# Tuning a minibinder against a DUF5680 protein from Oerskovia

A loop tyrosine, offering both an aromatic face and a polar tip, is the most distinctive residue of this site on a DUF5680 domain-containing protein from Oerskovia. Nearby, a helical stretch mixes hydrophobic and acidic side chains.

Target sequence, possibly one domain of the protein: MLADDAYAFLTRARARTYAAGEGKTTAILAGSVQYEFAEGPWLYRDVYYIGNGIFPGIEVVHHDGVPVWSVSYSGDFSSMSEGQADLMLQPALVEHAATTRTHESVDADYGAFRYTCRGEGTRDAFLGREEITADGEVVYWLQYAGGFIG

Starting 94-residue minibinder: SGEAQIAAVLIFIHTLIAKKLPPTEEQKEELRELKDEFLDGEIDKDEFAEELFDIMEEVNEDAAEKLKEIYDEIVEDPDLMLEKADEMDEIVEQ

Predicted starting complex, target first:
């Protein structure tokens, strides 16, 4: 039940931050980018650095002020422009917000490009890799690991 | 598929407007409701596009016209979508 509630909240938080651009707050870590979303006892925070098309970061879900779920990631879109990377990532992150970058797998064919996420493990402890392929070439990848920490 | 490809472009354009133009709080709510209807399957991509561009005209008529022209080109030739990504981004940055 709490695990289902955390994932339901995560889906809403990602939709508000990824797709709507809401919730940018002053970053706790100097030089990073930070997004937050709060709803009742829940707080979502995504903090990342970005440079040269490389972006390491972490998403954390808190319940009653206590961190309970996280995913750490590092992605690489250095072979593309930032606009191209956004175009290719946004549909998948919006359409599969509850499952991408978790223990589950996603395979979404958008024609000009294909988004895949291959997760392993369980809700409690998972790892994986997402990729975007265009013209048979991997043009973007991100590796991640996470799970419940509380 | 070509339908999924067009949906991807529309989601991208929706995101650009929501993040960068920016809309009023009331317009943001309209955009969220429209996206939810599309993702829930209550409307198809053609209905989504029509209403999206109607909202965009209220937000910024010039940007809406330019983005619509690019969207129409992509509908005719979906292979253009990756080439046009930066141009669409630049339209909303101005």
């Amino acid at each position: 039940m709490l695990a289902d509630d955390a994932y339901a909240f995560l889906t809403r938080a990602r939709a508000r931050t990824y797709a709507a651009g809401e919730g940018k707050t002053t970053a706790i870590l100097a030089g990073s980018v930070q997004y937050e979303f709060a709803e009742g006892p829940w707080l979502y925070r995504d903090v990342y650095y970005i440079g040269n098309g490389i972006f390491p970061g972490i998403e954390v879900v808190h319940h009653d002020g206590v961190p309970v779920w996280s995913v750490s990631y590092s992605g690489d879109f250095s072979s593309m422009s930032e606009g191209q990377a956004d175009l290719m990532l946004q549909p998948a992150l919006v359409e599969h917000a509850a499952t991408t970058r978790t223990h589950e797998s996603v395979d979404a064919d958008y024609g000009a490009f294909r988004y895949t996420c291959r997760g392993e493990g369980t809700r409690d402890a998972f790892l994986g890799r997402e990729e975007i392929t265009a013209d048979g070439e991997v043009v973007y990848w991100l590796q991640y690991a996470g799970g419940f920490i509380g | 598929s070509g339908e999924a490809q067009i949906a991807a472009v529309l989601i991208f354009i929706h995101t650009l407007i929501a993040k960068k133009l920016p809309p009023t709080e009331e317009q943001k709510e309209e955009l969220r409701e429209l996206k939810d209807e599309f993702l829930d399957g209550e409307i198809d991509k053609d209905e989504f596009a029509e209403e999206l561009f109607d909202i965009m005209e209220e937000v910024n008529e010039d940007a809406a016209e330019k983005l619509k022209e690019i969207y129409d080109e992509i509908v005719e030739d979906p292979d253009l979508m990756l080439e046009k990504a930066d141009e669409m981004d630049e339209i909303v940055e101005q």

All structures and binding effects here are computed, not measured. The binder meets the target mainly through helices 1 and 5, with some help from helix 2. Mutations are always in the binder, and each trial is compared with the parent, the best design so far.

## Trial 1: M81F+D86S

In helix 5, M81 rests against target L87, A112 and F113, while binder D86 hydrogen-bonds to target S81 and the G83 backbone. Predicted binding strength for M81F+D86S is far lower than for the parent.

The variant cannot be placed reliably on the target. A rigid ring may not fit where flexible methionine does, and serine may be too short for the aspartate's hydrogen bonds.

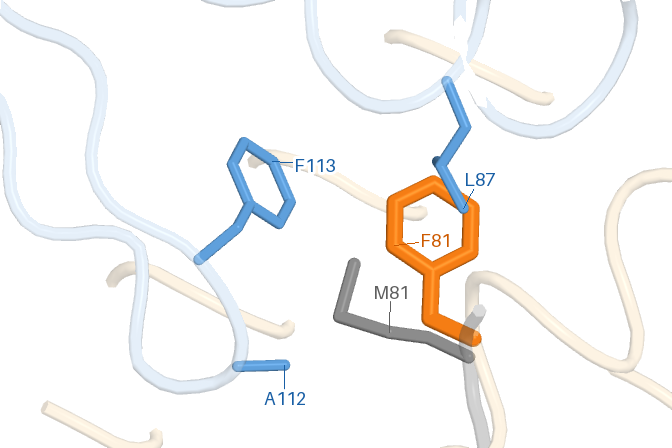
M81F, laid onto the parent's pose, with target L87, A112 and F113; close-ups show old side chains in gray, new ones in orange and target residues in blue. Each close-up shows one of several predicted models, with close polar atoms joined by dashes; the text goes by what most predictions agree on, which may be fewer bonds.

## Trial 2: E69A

E69, in helix 4, has no lasting contact with the target. E69A is likely neutral for binding.

Alanine makes no steady contact either, so this charge appears dispensable. The parent stays.

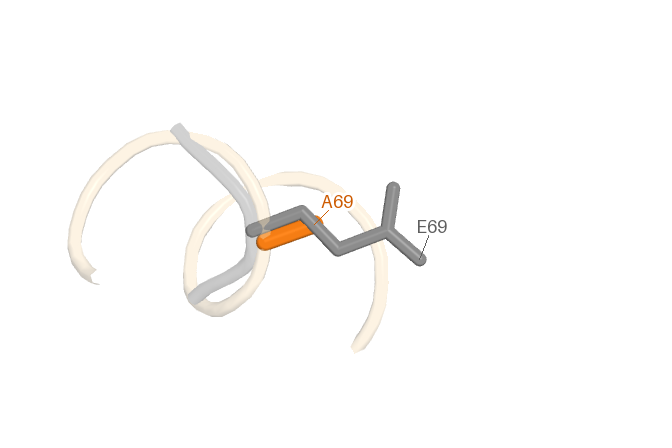
E69A, with no target residue close enough to draw.

## Trial 3: Q5N

Q5, in helix 1, lies along the target loop at Y110, G111 and A112. Once Q5N is made, the modelled interaction is about as strong as the parent's.

The shorter amide trades that packing for a hydrogen bond to the target A112 backbone, apparently an even exchange. Q5N is not kept.

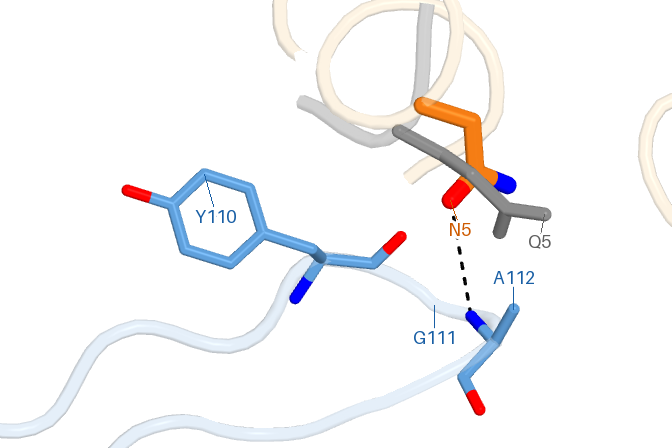
Q5N with target Y110, G111 and A112.

## Trial 4: Q5A+D72E

The glutamine lying against target Y110, G111 and A112 now becomes alanine, and D72, away from the interface in helix 4, becomes glutamate. Given Q5A+D72E, improved binding is expected, and this becomes the parent.

A5 only grazes target Y110 and E72 stays out of contact, but binder T15 gains a hydrogen bond to the target A19 backbone. Helix 1 may settle better with a small residue here. Both replacements also generally favor helices, so neither can take sole credit.

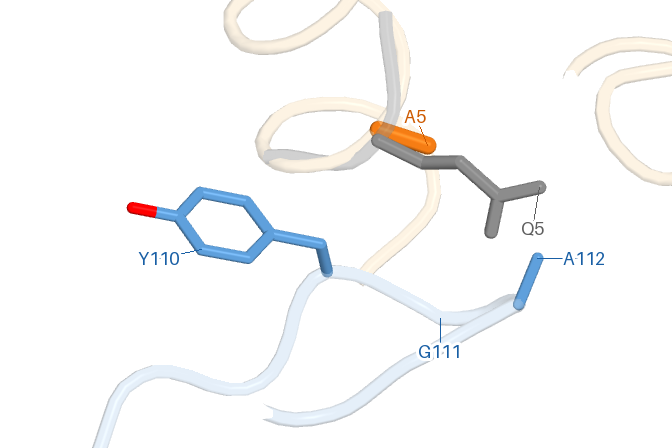
Q5A with target Y110, G111 and A112.

## Trial 5: A4V+I11E

In helix 1, A4 touches target Y110, and I11 nestles against target P91, V94 and E95. Next to the parent, A4V+I11E is predicted to bind worse.

V4 keeps the tyrosine contact. E11 still meets target P91 and E95, but loses V94 and puts a negative charge beside E95. Repulsion and lost hydrophobic contact are plausible causes, though valine may contribute.

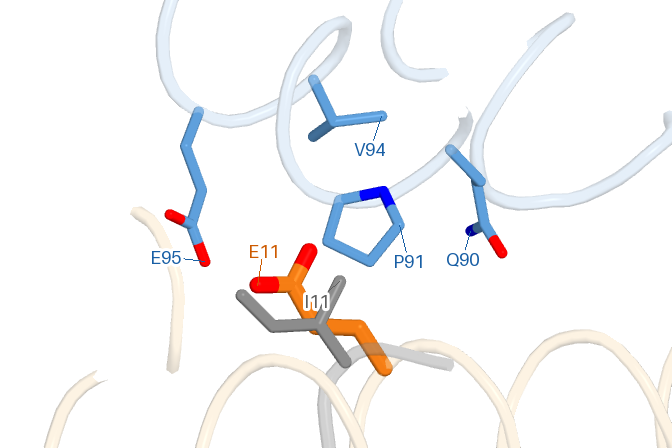
I11E with target Q90, P91, V94 and E95.

## Trial 6: I11V+L39S

I11 covers target P91, V94 and E95, and L39 reaches V94 from helix 2. Computed binding strength for I11V+L39S falls below the parent's.

V11 contacts target Q90 instead, and S39 hardly reaches V94. Shortening both side chains probably leaves this hydrophobic patch poorly covered.

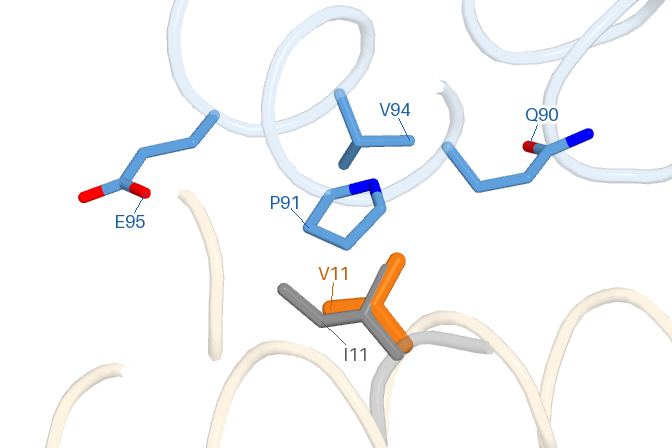
I11V with target Q90, P91, V94 and E95.

## Trial 7: A8E+L82K

A8, in helix 1, tucks against target P91 and Y110. L82, in helix 5, meets target M88, A112 and F113. A8E+L82K is likely to be severely detrimental to binding.

No dependable bound arrangement emerges. Both mutations put charges into largely nonpolar surroundings, where shedding water is costly, and glutamate may also be too large for position 8.

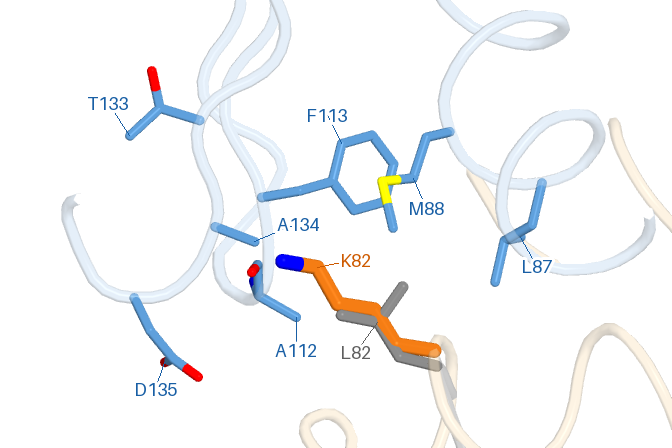
L82K, laid onto the parent's pose, with target residues including L87, M88, A112 and F113.

## Trial 8: F12H+R32Q

F12, in helix 1, leans on target D86 and L87. R32, in helix 2, forms a salt bridge with target E22 while lying against the like-charged target R16. Once F12H+R32Q is made, the predicted interaction is weakened.

H12 keeps both neighbors and adds a hydrogen bond to target Q90, but Q32 loses the salt bridge. Binder I11 also slips off target E95, and K19 off target A20. The new bond apparently cannot offset a more polar ring and a missing charge pair.

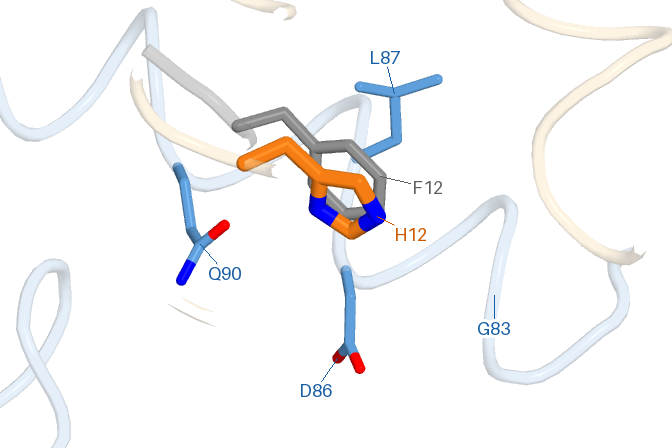
F12H with target G83, D86, L87 and Q90.

## Trial 9: S1H+A85F

S1, at the binder's N-terminus, skims target D109, Y110 and G111. A85, in helix 5, sits against target Q84 and L87. Given S1H+A85F, greatly diminished binding is expected.

The complex has no convincing predicted arrangement. Crowding is a reasonable guess, since a phenyl ring replaces a methyl group already touching the target helix, but histidine's share is unknown.

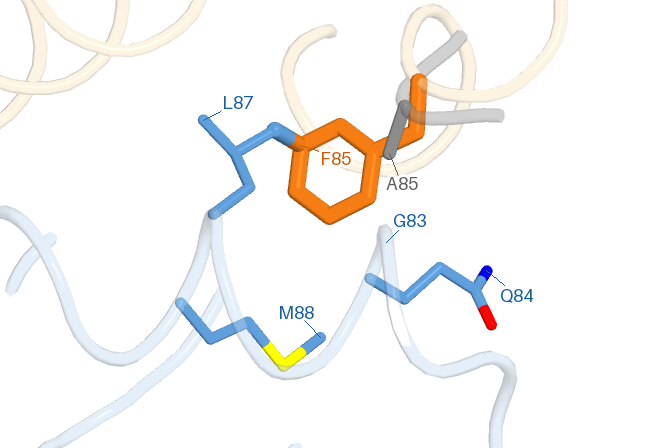
A85F with target G83, Q84, L87 and M88.

## Trial 10: A18I+K19Q

Further along helix 1, A18 just brushes target A20, and K19 contacts target A20 and G21. The A18I+K19Q variant is predicted to bind better than the parent and replaces it.

I18 reaches target E22, Q19 retains G21, and binder T15 gains contact with target A20. The larger isoleucine may fill space beside this loop, while glutamine may sit there more easily than charged lysine. Their contributions are not separated.

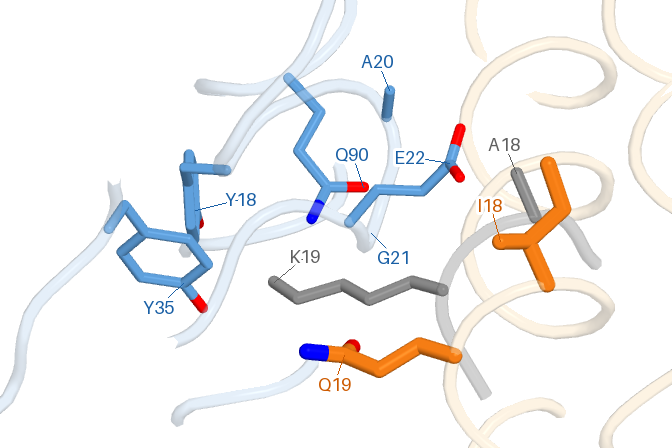
A18I and K19Q with target residues including A20, G21 and E22.

## Trial 11: A4K

A4, near the start of helix 1, contacts only target Y110. Modelled binding strength for A4K is higher than for the parent, so it is carried forward.

K4 forms a salt bridge with target E95 and lies along D109 and Y110. Lysine seems well suited here: its hydrocarbon stem can cover the tyrosine while its charged tip reaches an acid. With only one mutation, the gain belongs to this position.

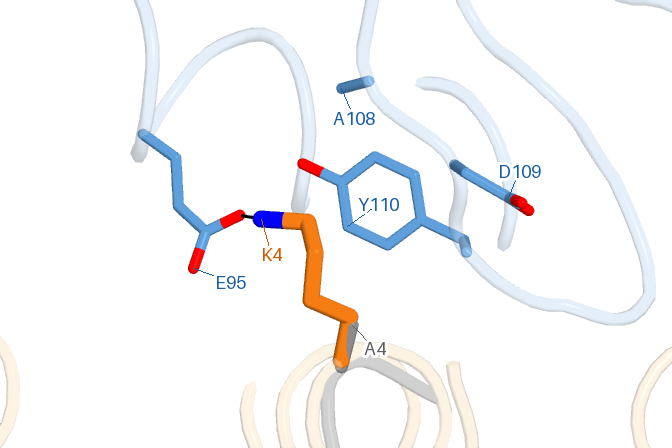
A4K with target E95, A108, D109 and Y110.

## Trial 12: F12L+I18S

F12 rests on target D86 and L87, and I18 on target E22. F12L+I18S is likely to harm binding badly.

L12 retains only target L87, and S18 merely grazes target A20. Binder Q19 picks up A20, but T15 loses its packing against target A19 and A20. Shrinking both side chains probably loosens this stretch of helix 1.

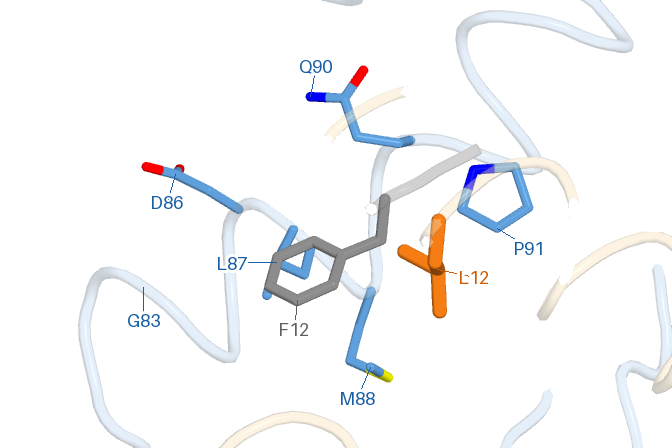
F12L with target residues including D86, L87 and Q90.

## Trial 13: A5M+L82W

A5 lightly touches target Y110. L82 contacts target M88 and A112, and its backbone hydrogen-bonds to target Q84. Once A5M+L82W is made, the computed interaction is sharply undermined.

M5 spreads over target Y110, G111 and A112. W82 keeps the backbone bond and meets target M80, Q84, M88, A134 and V139, leaving A112. These broader contacts do not explain the loss, though the added bulk may strain the fit.

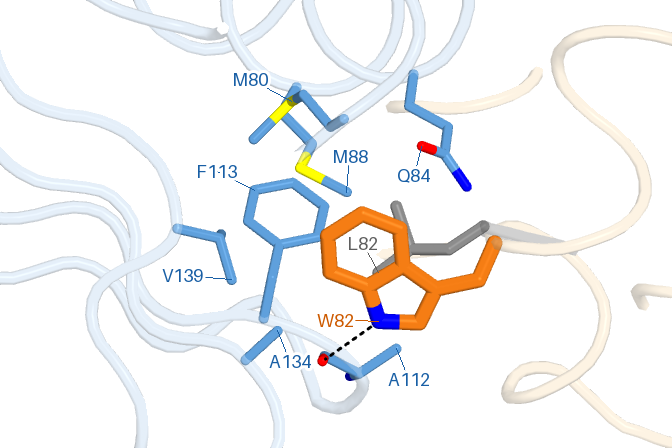
L82W with target residues including M80, Q84, M88, A134 and V139.

## Trial 14: V9L+M81F

V9, in helix 1, only skims target L87, while M81 fits against target L87, A112 and F113. Given V9L+M81F, much weaker binding is expected.

Both new side chains keep the same neighbors. Binder I18 gains target A20, while L82 loses target A112, small shifts for so large a drop. M81F has now fared very poorly with different partners, suggesting that the ring fits badly, although it is never tested alone.

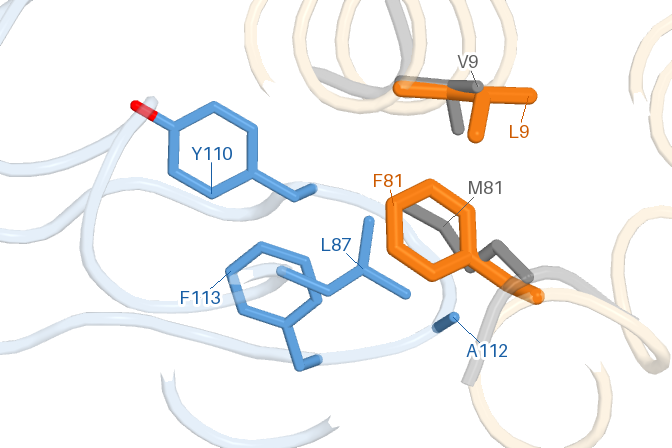
V9L and M81F with target L87, Y110, A112 and F113.

## Trial 15: T15N+D89V

T15, in helix 1, hydrogen-bonds to the target A19 backbone and touches target A19, A20 and Q90. D89, in helix 5, has no persistent target contact. Next to the parent, T15N+D89V is predicted to bind better, and both mutations are kept.

N15 preserves the backbone bond and the contacts with target A20 and Q90, adding a hydrogen bond to Q90. V89 only brushes target G83. An amide bridging two target helices is an attractive explanation, but removing an acid near this acidic target could also help.

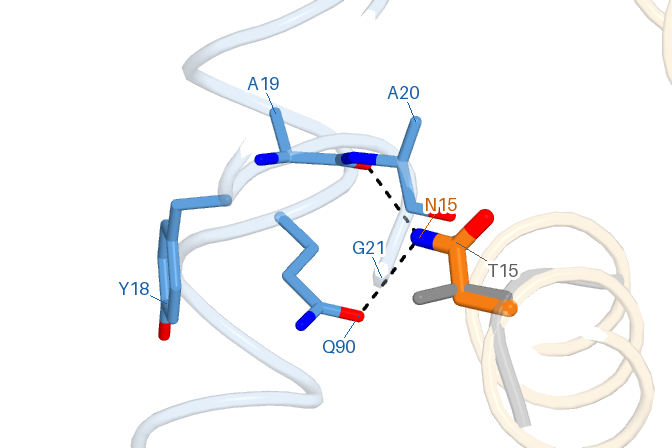
T15N with target residues including A19, A20 and Q90.

## Trial 16: E83D

Binder E83, in helix 5, makes marginal contact with target Q84. Predicted binding strength for E83D is about level with the parent's.

The shorter aspartate keeps the charge and loses the contact, which presumably contributes little. The parent is retained.

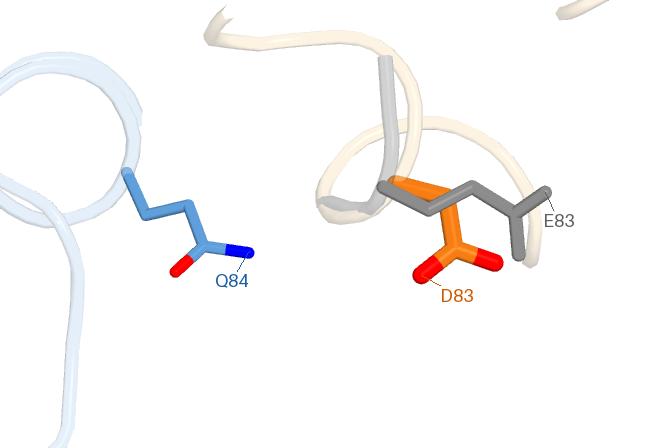
E83D with target Q84.

## Trial 17: K4S+I18A

K4 pairs with target E95 and lies along D109 and Y110, while I18 contacts target E22. K4S+I18A is likely detrimental to binding.

S4 keeps only the tyrosine contact, and A18 makes no steady contact. Losing the salt bridge fits the earlier gain from A4K, though the cost of shortening position 18 cannot be separated out.

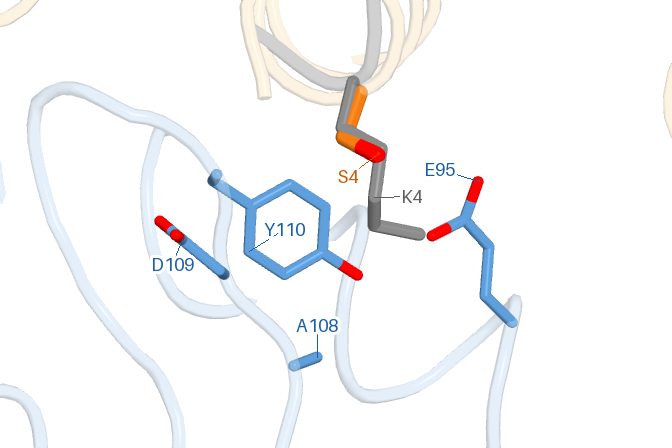
K4S with target E95, A108, D109 and Y110.

## What this target wants from a binder

The best design comes from trial 15 and carries A4K, Q5A, T15N, A18I, K19Q, D72E and D89V. It is predicted to bind far better than the start, with a confidently modelled interface.

Final sequence: SGEKAIAAVLIFIHNLIIQKLPPTEEQKEELRELKDEFLDGEIDKDEFAEELFDIMEEVNEDAAEKLKEIYEEIVEDPDLMLEKADEMVEIVEQ

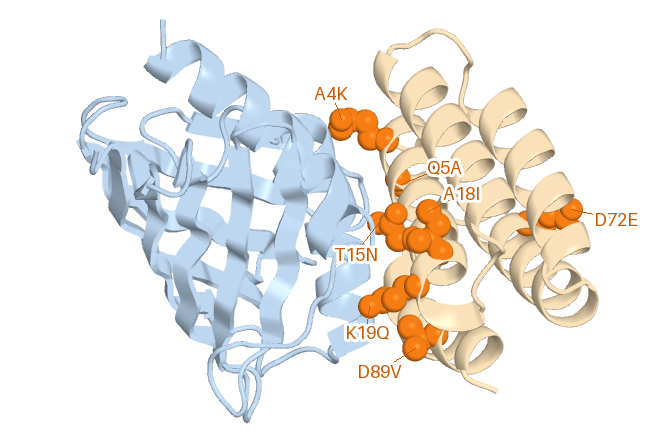
The final complex, with the target in pale blue, the binder in pale orange and side chains that differ from the start as orange spheres.

The predictions favor a snug hydrophobic center. Binder I11 covers target P91 and V94, while F12, M81 and A85 surround target L87, and L82 meets target M88. Positions 8 and 85 appear to need small side chains, 11 and 82 branched hydrophobic ones, 12 a nonpolar ring and 81 a flexible chain.

Around that center, they favor well-matched polar groups: binder K4 with target E95, N15 with target A19 and Q90, R32 with target E22, and binder D86 with target S81. A small residue at 5, isoleucine at 18 and glutamine at 19 also fit the preferred design. Only the benefit of K4 is isolated; most other preferences are inferred from paired mutations.

The predictions argue against charges at 8, 11 or 82, aromatic bulk at 81, 82 or 85, and shortening the side chains at 11, 12, 18 or 39.